The target is an RNA polymerase sigma-70 region 2 domain-containing protein from Nocardioides.

Target sequence: MPQMASGRAPVALRAVSGDERRHDELEHLLVRSGRGDVDAFTELYDHLAPRVFGLVTRLVPDPAASEAITCEAFVDAWRRSASYDPERCSATAWVLVVAHRLAVRAARA

Starting minibinder sequence: SLFKIFRQILKAIRRMFRYWHRFRNASSESEREEAAREVEKWLKKILELLKRAESESSSSSEETPRLVKALKELLKEFLEAMA

Co-folded model of the target and the binder:
Amino acid sequence: MPQMASGRAPVALRAVSGDERRHDELEHLLVRSGRGDVDAFTELYDHLAPRVFGLVTRLVPDPAASEAITCEAFVDAWRRSASYDPERCSATAWVLVVAHRLAVRAARA
Amino acid sequence: SLFKIFRQILKAIRRMFRYWHRFRNASSESEREEAAREVEKWLKKILELLKRAESESSSSSEETPRLVKALKELLKEFLEAMA
């Protein structure tokens, strides 16, 4: 399976779409979060929370539970963000893996 | 909603850290005392927000108490780093 890499350096002249620019911004926000930048983390949360919530709700439909799991995923992401490597994983994928693990735990309980 | 409370907690943590940094770098006793009061103010705000989150978790779900516990552990780590 190919690695879900993001933040690859552009080769030659590359047009940056809105989605690609957002993707690069999220990587920078998560890297800055790992350096203790709470403003960057808050912005990361604001951009990603709806997508993460969508994933969690598919596994745990209860709204109160899925809100809590989503927020806990961001707490875990914050605590682990110092070890985030943008060369290995996009910020979105990295946070979604954390959320998926928590949602699976909740669904099995 | 827990999303709103969580965002408010993040903002309060940011403010507490900004004043903690000013406390460490204070050049006068007056500045140090003001920064210390602000750190305490924002810490109290974080604790209040955690209580609000606990209140919204009076449902039967185990997930909100887990979140609140994780946030308290995170806050403890921050306070230890500041000591």

Nothing here is measured in a laboratory: every structure and outcome is a computed prediction.

## Design 1

The binder receives L2->V, F3->Y and E77->D. In its first helix, L2 rests on target E67 and A68, and F3 on target F53, E67, T70 and C71. In its third, E77 forms a salt bridge with target R79. Predicted binding is greatly reduced, and the starting design remains the running best. No reliable complex emerges, so the responsible mutation cannot be identified.

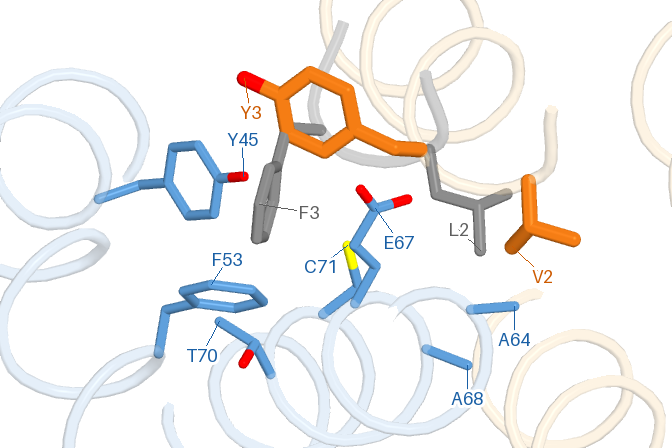
F3->Y and L2->V near target Y45, F53, E67 and A68, with old side chains gray, new ones orange and target residues blue. Only one of the repeated predictions is pictured each time, with dashes for its possible hydrogen bonds; the text counts only contacts that most of the models share.

## Design 2

F6->L replaces a first-helix ring lying against target Y45, C71, F74 and V75, while R66->K replaces a third-helix arginine touching target E72 and R105. The calculation disfavors the pair. L6 keeps only Y45 and C71, and K66 just grazes E72. Leucine probably fills the hydrophobic patch less completely, although either mutation could contribute.

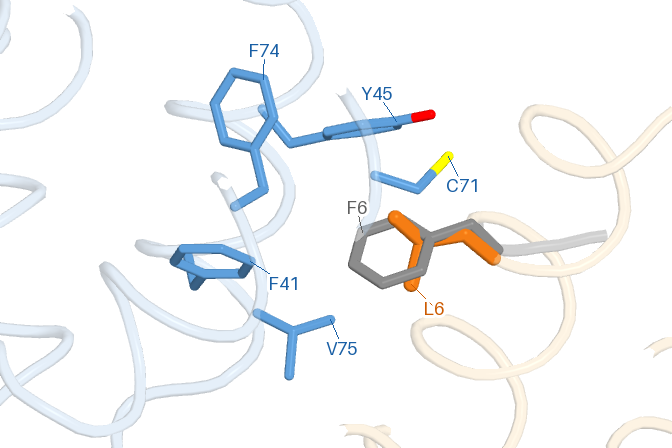
F6->L with target Y45, C71, F74 and V75.

## Design 3

F3->M changes the residue contacting target F53, E67, T70 and C71, and A26->S changes a loop residue with no stable target contact. Predicted affinity increases, and both mutations enter the running best. M3 retains those neighbors and the backbone hydrogen bond to target Y45, adding contact with A49 and a backbone hydrogen bond to E67. Binder R66 also gains a salt bridge to target E72, while binder E73 loses one to target R79. Flexible methionine may fit better than a rigid ring, though S26, still without contacts, is not tested separately.

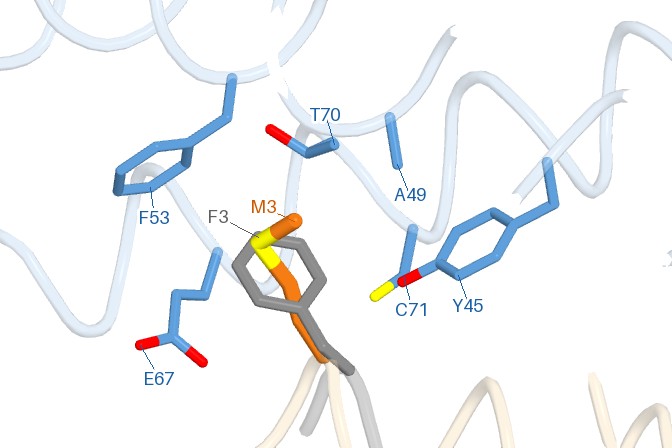
F3->M with target Y45, A49, F53, E67, T70 and C71.

## Design 4

F6->D and I13->V alter the first helix, where F6 covers the patch around target F74 and I13 touches target V38. By the model, this design is far less likely to bind. It has no dependable placement on the target. Burying a carboxylate among nonpolar side chains is a plausible cause, with an unknown contribution from the shorter V13.

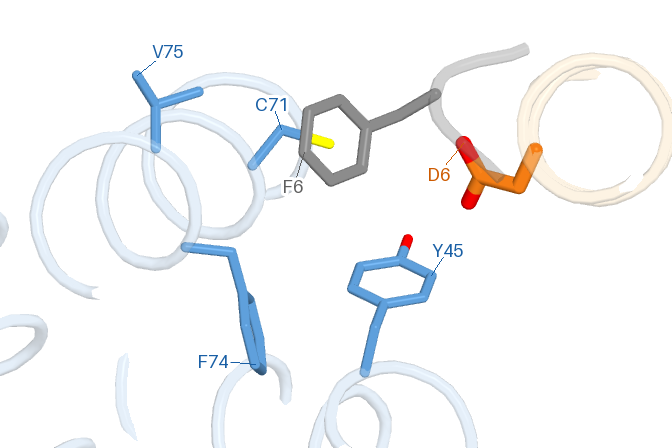
F6->D, overlaid on the earlier pose, with target Y45, C71, F74 and V75.

## Design 5

K44->Q changes a second-helix residue without lasting target contacts. R66->S removes an arginine that forms a salt bridge with target E72 but lies near the like-charged target R105. The combination is predicted to be harmful. Q44 makes no contact, and S66 offers only a hydrogen bond to E72, suggesting that arginine's reach and charge outweigh any repulsion.

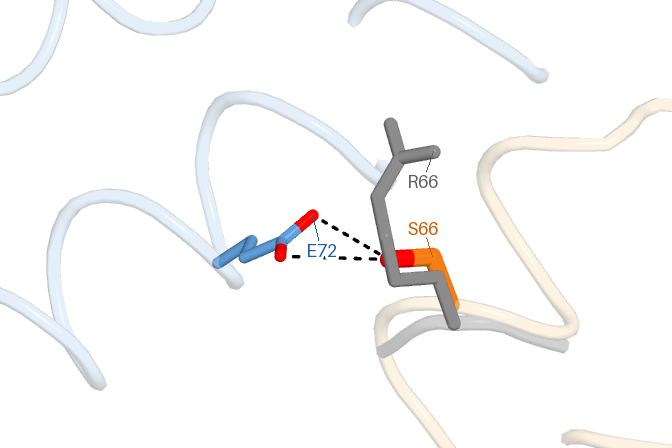
R66->S with target E72.

## Design 6

R7->K and R18->A change two first-helix arginines. R7 touches target Y45 and pairs with target D46, while R18 pairs with target D39. Predicted binding is essentially unchanged, and the running best stays. K7 preserves both contacts, A18 makes none, and binder R66 loses its salt bridge to target E72. Lysine appears adequate at position 7, and the R18 bridge seems dispensable.

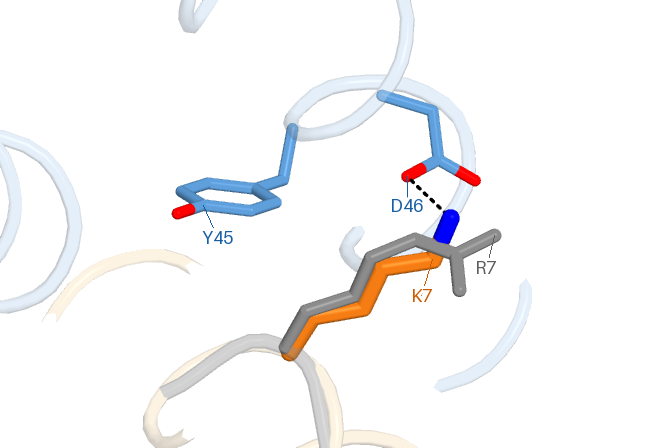
R7->K with target Y45 and D46.

## Design 7

L67->K and F78->L fall in the third helix, where L67 sits against target C71 and E72, and F78 against target W78. Predicted affinity decreases sharply. With no credible complex to inspect, the cause is uncertain: lysine may bring charge into a sheltered site, and leucine gives up an aromatic contact.

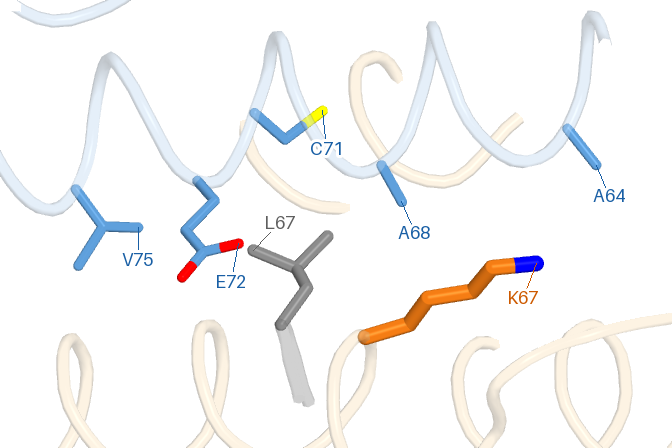
L67->K, overlaid on the earlier pose, with target A68, C71, E72 and V75.

## Design 8

L67->Y and L71->R replace neighboring third-helix leucines, the first touching target C71 and E72, the second target V75. The calculation strongly disfavors this design. The model finds no convincing way to dock it. A bulky ring and a long charged side chain may both fit poorly where the helices meet.

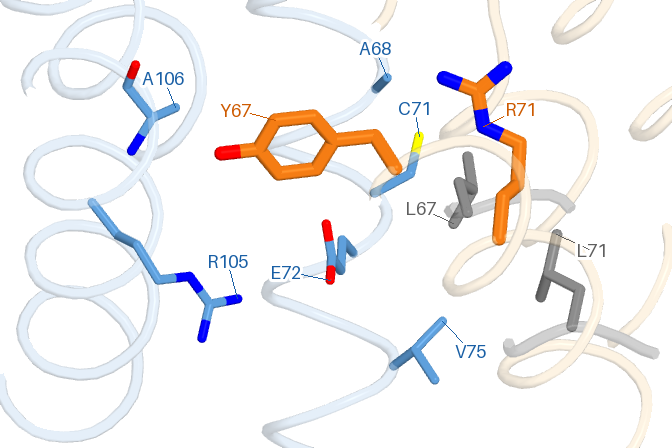
L67->Y and L71->R, overlaid on the earlier pose, with target C71, E72 and V75.

## Design 9

The mutations are F6->I, L10->A and E63->R. F6 occupies the patch around target F74, L10 contacts target F41, T42 and Y45, and E63, in the third helix, touches target A65 and I69. Predicted binding is much reduced. The binder's position is unresolved. Shrinking two adjacent hydrophobic residues could hollow out the interface, but the charge reversal may matter too.

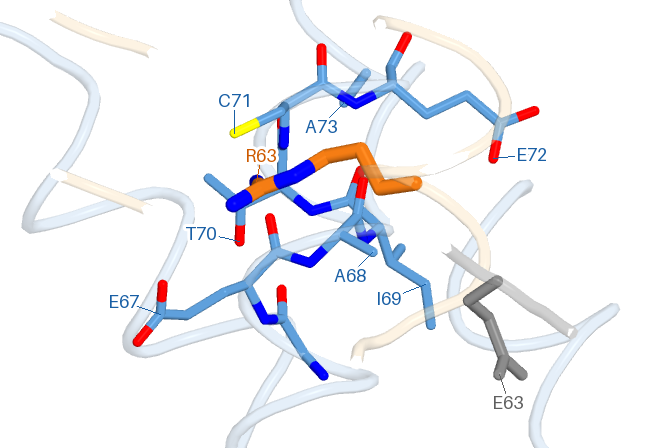
E63->R, overlaid on the earlier pose, with target A68, I69 and E72.

## Design 10

R14->Q, R32->K and E77->D are introduced together. R14, in the first helix, forms a salt bridge with target D39, and E77 forms one with target R79. R32, in the second helix, has no stable target contact. The model rates this design more likely to bind, and all three mutations carry forward.

Q14 hydrogen-bonds to D39 and touches target V38, D77 keeps its bridge, and K32 makes no contact. Binder E73 regains target R79, L74 reaches target V75, and F78 reaches V38. Meanwhile, binder M3 loses target T70, F17 loses V38, and R66 loses its bridge to target E72. Closer seating of the third helix may explain the gain. E77->D also appears in Design 1, so that loss more likely arises at position 2 or 3.

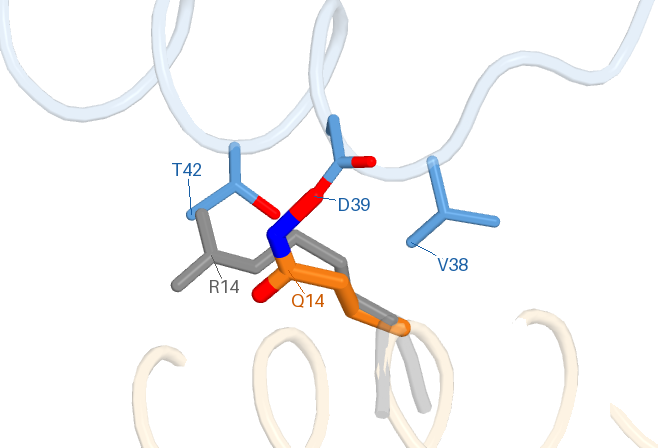
R14->Q with target V38, D39 and T42.

## Design 11

F6->V and F78->K remove two rings, one contacting target Y45, C71, F74 and V75, the other target V38 and W78. Predicted affinity decreases. V6 loses F74 and V75, as leucine does in Design 2, and K78 retains only W78. Reduced hydrophobic coverage is the likely reason.

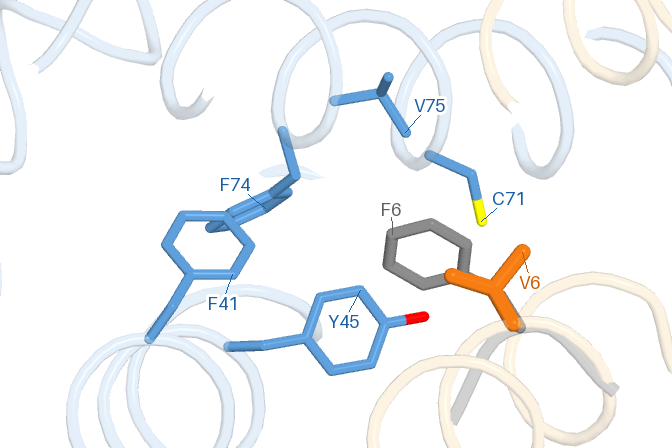
F6->V with target Y45, C71, F74 and V75.

## Design 12

L67->V, E73->Y and L74->W reshape the third helix. L67 touches target A68, C71 and E72, E73 pairs with target R79, and L74 lies against target V75, W78 and R79. The set is predicted to be very harmful. V67 loses A68, Y73 only brushes R79, and W74 trades R79 for target F41. Weaker engagement of R79 and the bulk of tryptophan may both contribute.

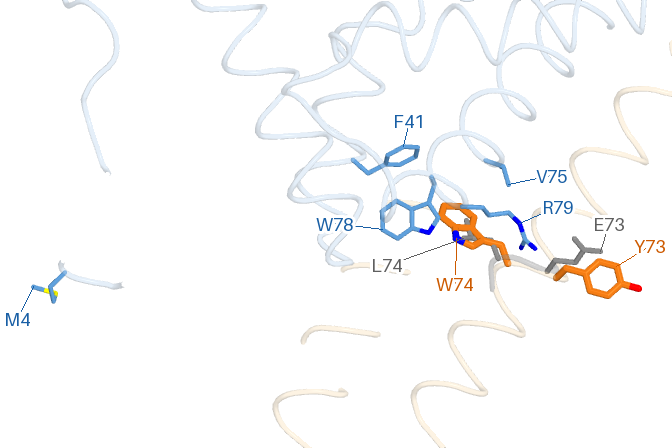
L74->W and E73->Y with target F41, V75, W78 and R79.

## Design 13

K11->R changes a first-helix residue that skims target T42, and E73->D shortens an acid paired with target R79. The mutations are predicted to be harmless but offer no clear gain, so neither is kept. R11 has no lasting contact, while D73 maintains the salt bridge. Charge seems to matter more than length at position 73.

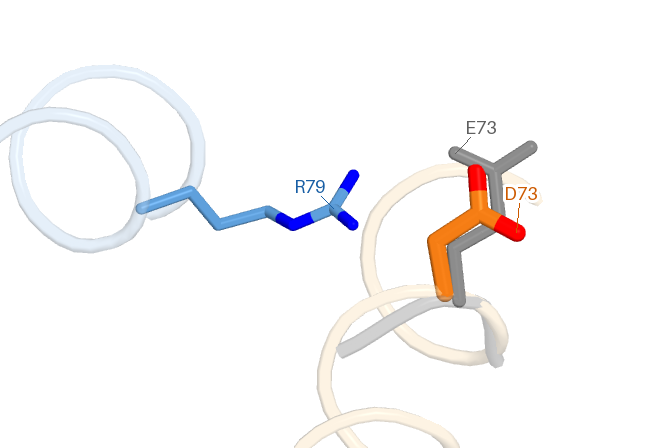
E73->D with target R79.

## Design 14

R7->E reverses the charge of a residue touching target Y45 and paired with target D46. L71->F enlarges a residue resting on target V75. By the model, binding becomes far less likely. E7 hydrogen-bonds to Y45 but loses the salt bridge, F71 still touches V75, and binder M3 loses target A49 and its hydrogen bond to Y45. Since lysine is tolerated at position 7, charge reversal is a reasonable suspect, though F71 could also shift the helices.

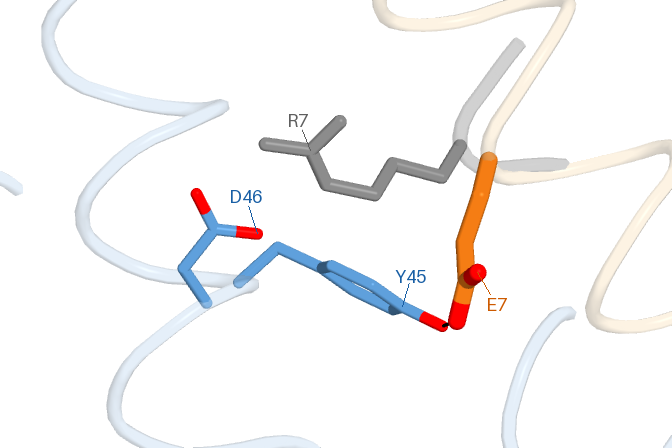
R7->E with target Y45 and D46.

## Design 15

R66->S and L67->A shorten adjacent residues. R66 contacts target E72 and R105, and L67 contacts target A68, C71 and E72. Predicted binding is reduced. S66 hydrogen-bonds to E72, A67 reaches only A68, and binder L71 loses target V75. The third helix probably loses packing, but R66->S also accompanies a decline in Design 5, leaving alanine's own cost unclear.

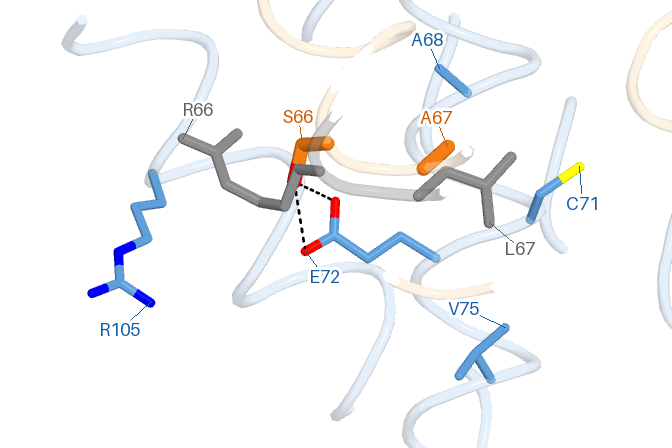
L67->A and R66->S with target A68, C71, E72, V75 and R105.

## Design 16

A70->E, D77->G and F78->Y all lie in the third helix. A70 is at the fringe of target V75, D77 pairs with target R79, and F78 touches target V38 and W78. The calculation disfavors the design by a wide margin. E70 presses against V75, G77 makes no contact, Y78 keeps both neighbors, and binder E63 loses target A65 and I69. An acid beside valine, a missing salt bridge and a helix-weakening glycine are all possible causes.

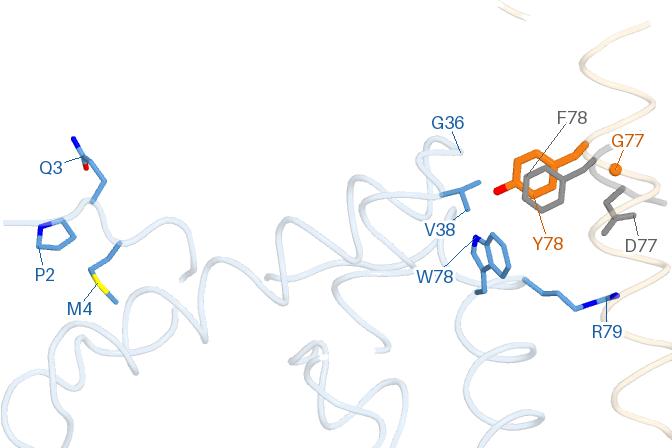
F78->Y and D77->G with target V38, W78 and R79.

## Design 17

This design combines L2->F, K45->R and R66->S. L2 touches target A68 and makes a backbone hydrogen bond to target E67. K45, in the second helix, has no stable target contact, while R66 touches target E72 and R105. Predicted affinity decreases steeply. F2 keeps the hydrogen bond but rests on E67 instead of A68, R45 makes no contact, and S66 again hydrogen-bonds to E72. Binder M3 loses its hydrogen bond to E67, and L71 loses target V75. The drop exceeds those of the other S66 designs, hinting that the ring at position 2 adds a penalty.

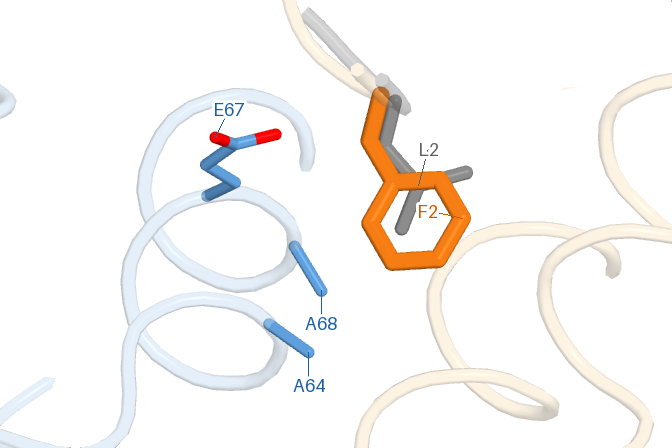
L2->F with target A64, E67 and A68.

## Design 18

F17->V in the first helix and S60->A in the loop before the third replace residues that have no stable target contact in the running best. Predicted binding is improved, and both are kept. A60 now rests on target A64 and A65, while V17 makes no contact. A small nonpolar side chain plausibly suits these alanines, though an indirect effect of V17 cannot be excluded.

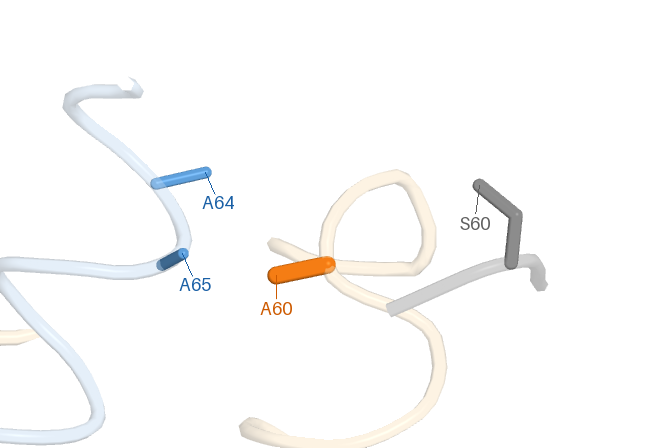
S60->A with target A64 and A65, the old binder overlaid on the new pose.

## Overall result

Design 18 is the best overall and is predicted to bind far better than the start. It carries F3->M, R14->Q, F17->V, A26->S, R32->K, S60->A and E77->D.

Final sequence: SLMKIFRQILKAIQRMVRYWHRFRNSSSESEKEEAAREVEKWLKKILELLKRAESESSSASEETPRLVKALKELLKDFLEAMA

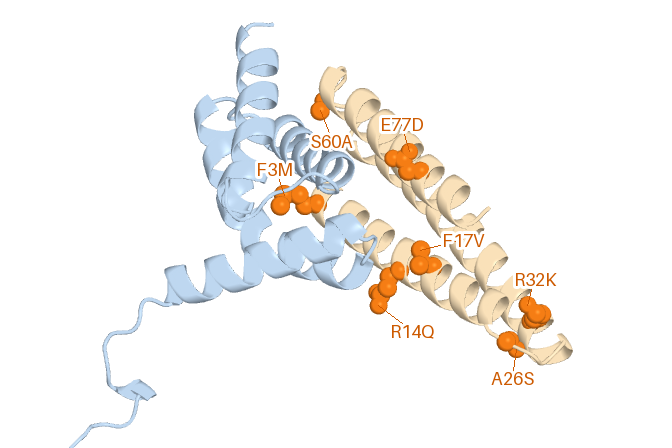
The final complex, with the target pale blue, the binder pale orange and side chains differing from the start as orange spheres.

The predictions favor a hydrophobic face built from the binder's first and third helices, although mutations always come in groups and individual roles are inferred. The first helix supplies L2 near target A68, a flexible M3 near target F53, an aromatic F6 reaching target F74 and V75, and L10 against target F41 and Y45. The third supplies leucines at 67, 71 and 74 and a ring at 78, covering target C71, V75 and W78.

Around this core, the calculations favor a positive charge at binder position 7 for target D46, arginine at 66 for target E72, and acids at 73 and 77 for target R79. Neutral Q14 suffices beside target D39, and a small A60 suits target A64 and A65. The predictions argue against shrinking F6, adding charge or bulk to the hydrophobic core, enlarging L2, shortening R66, and removing the charges that pair with target D46 and R79.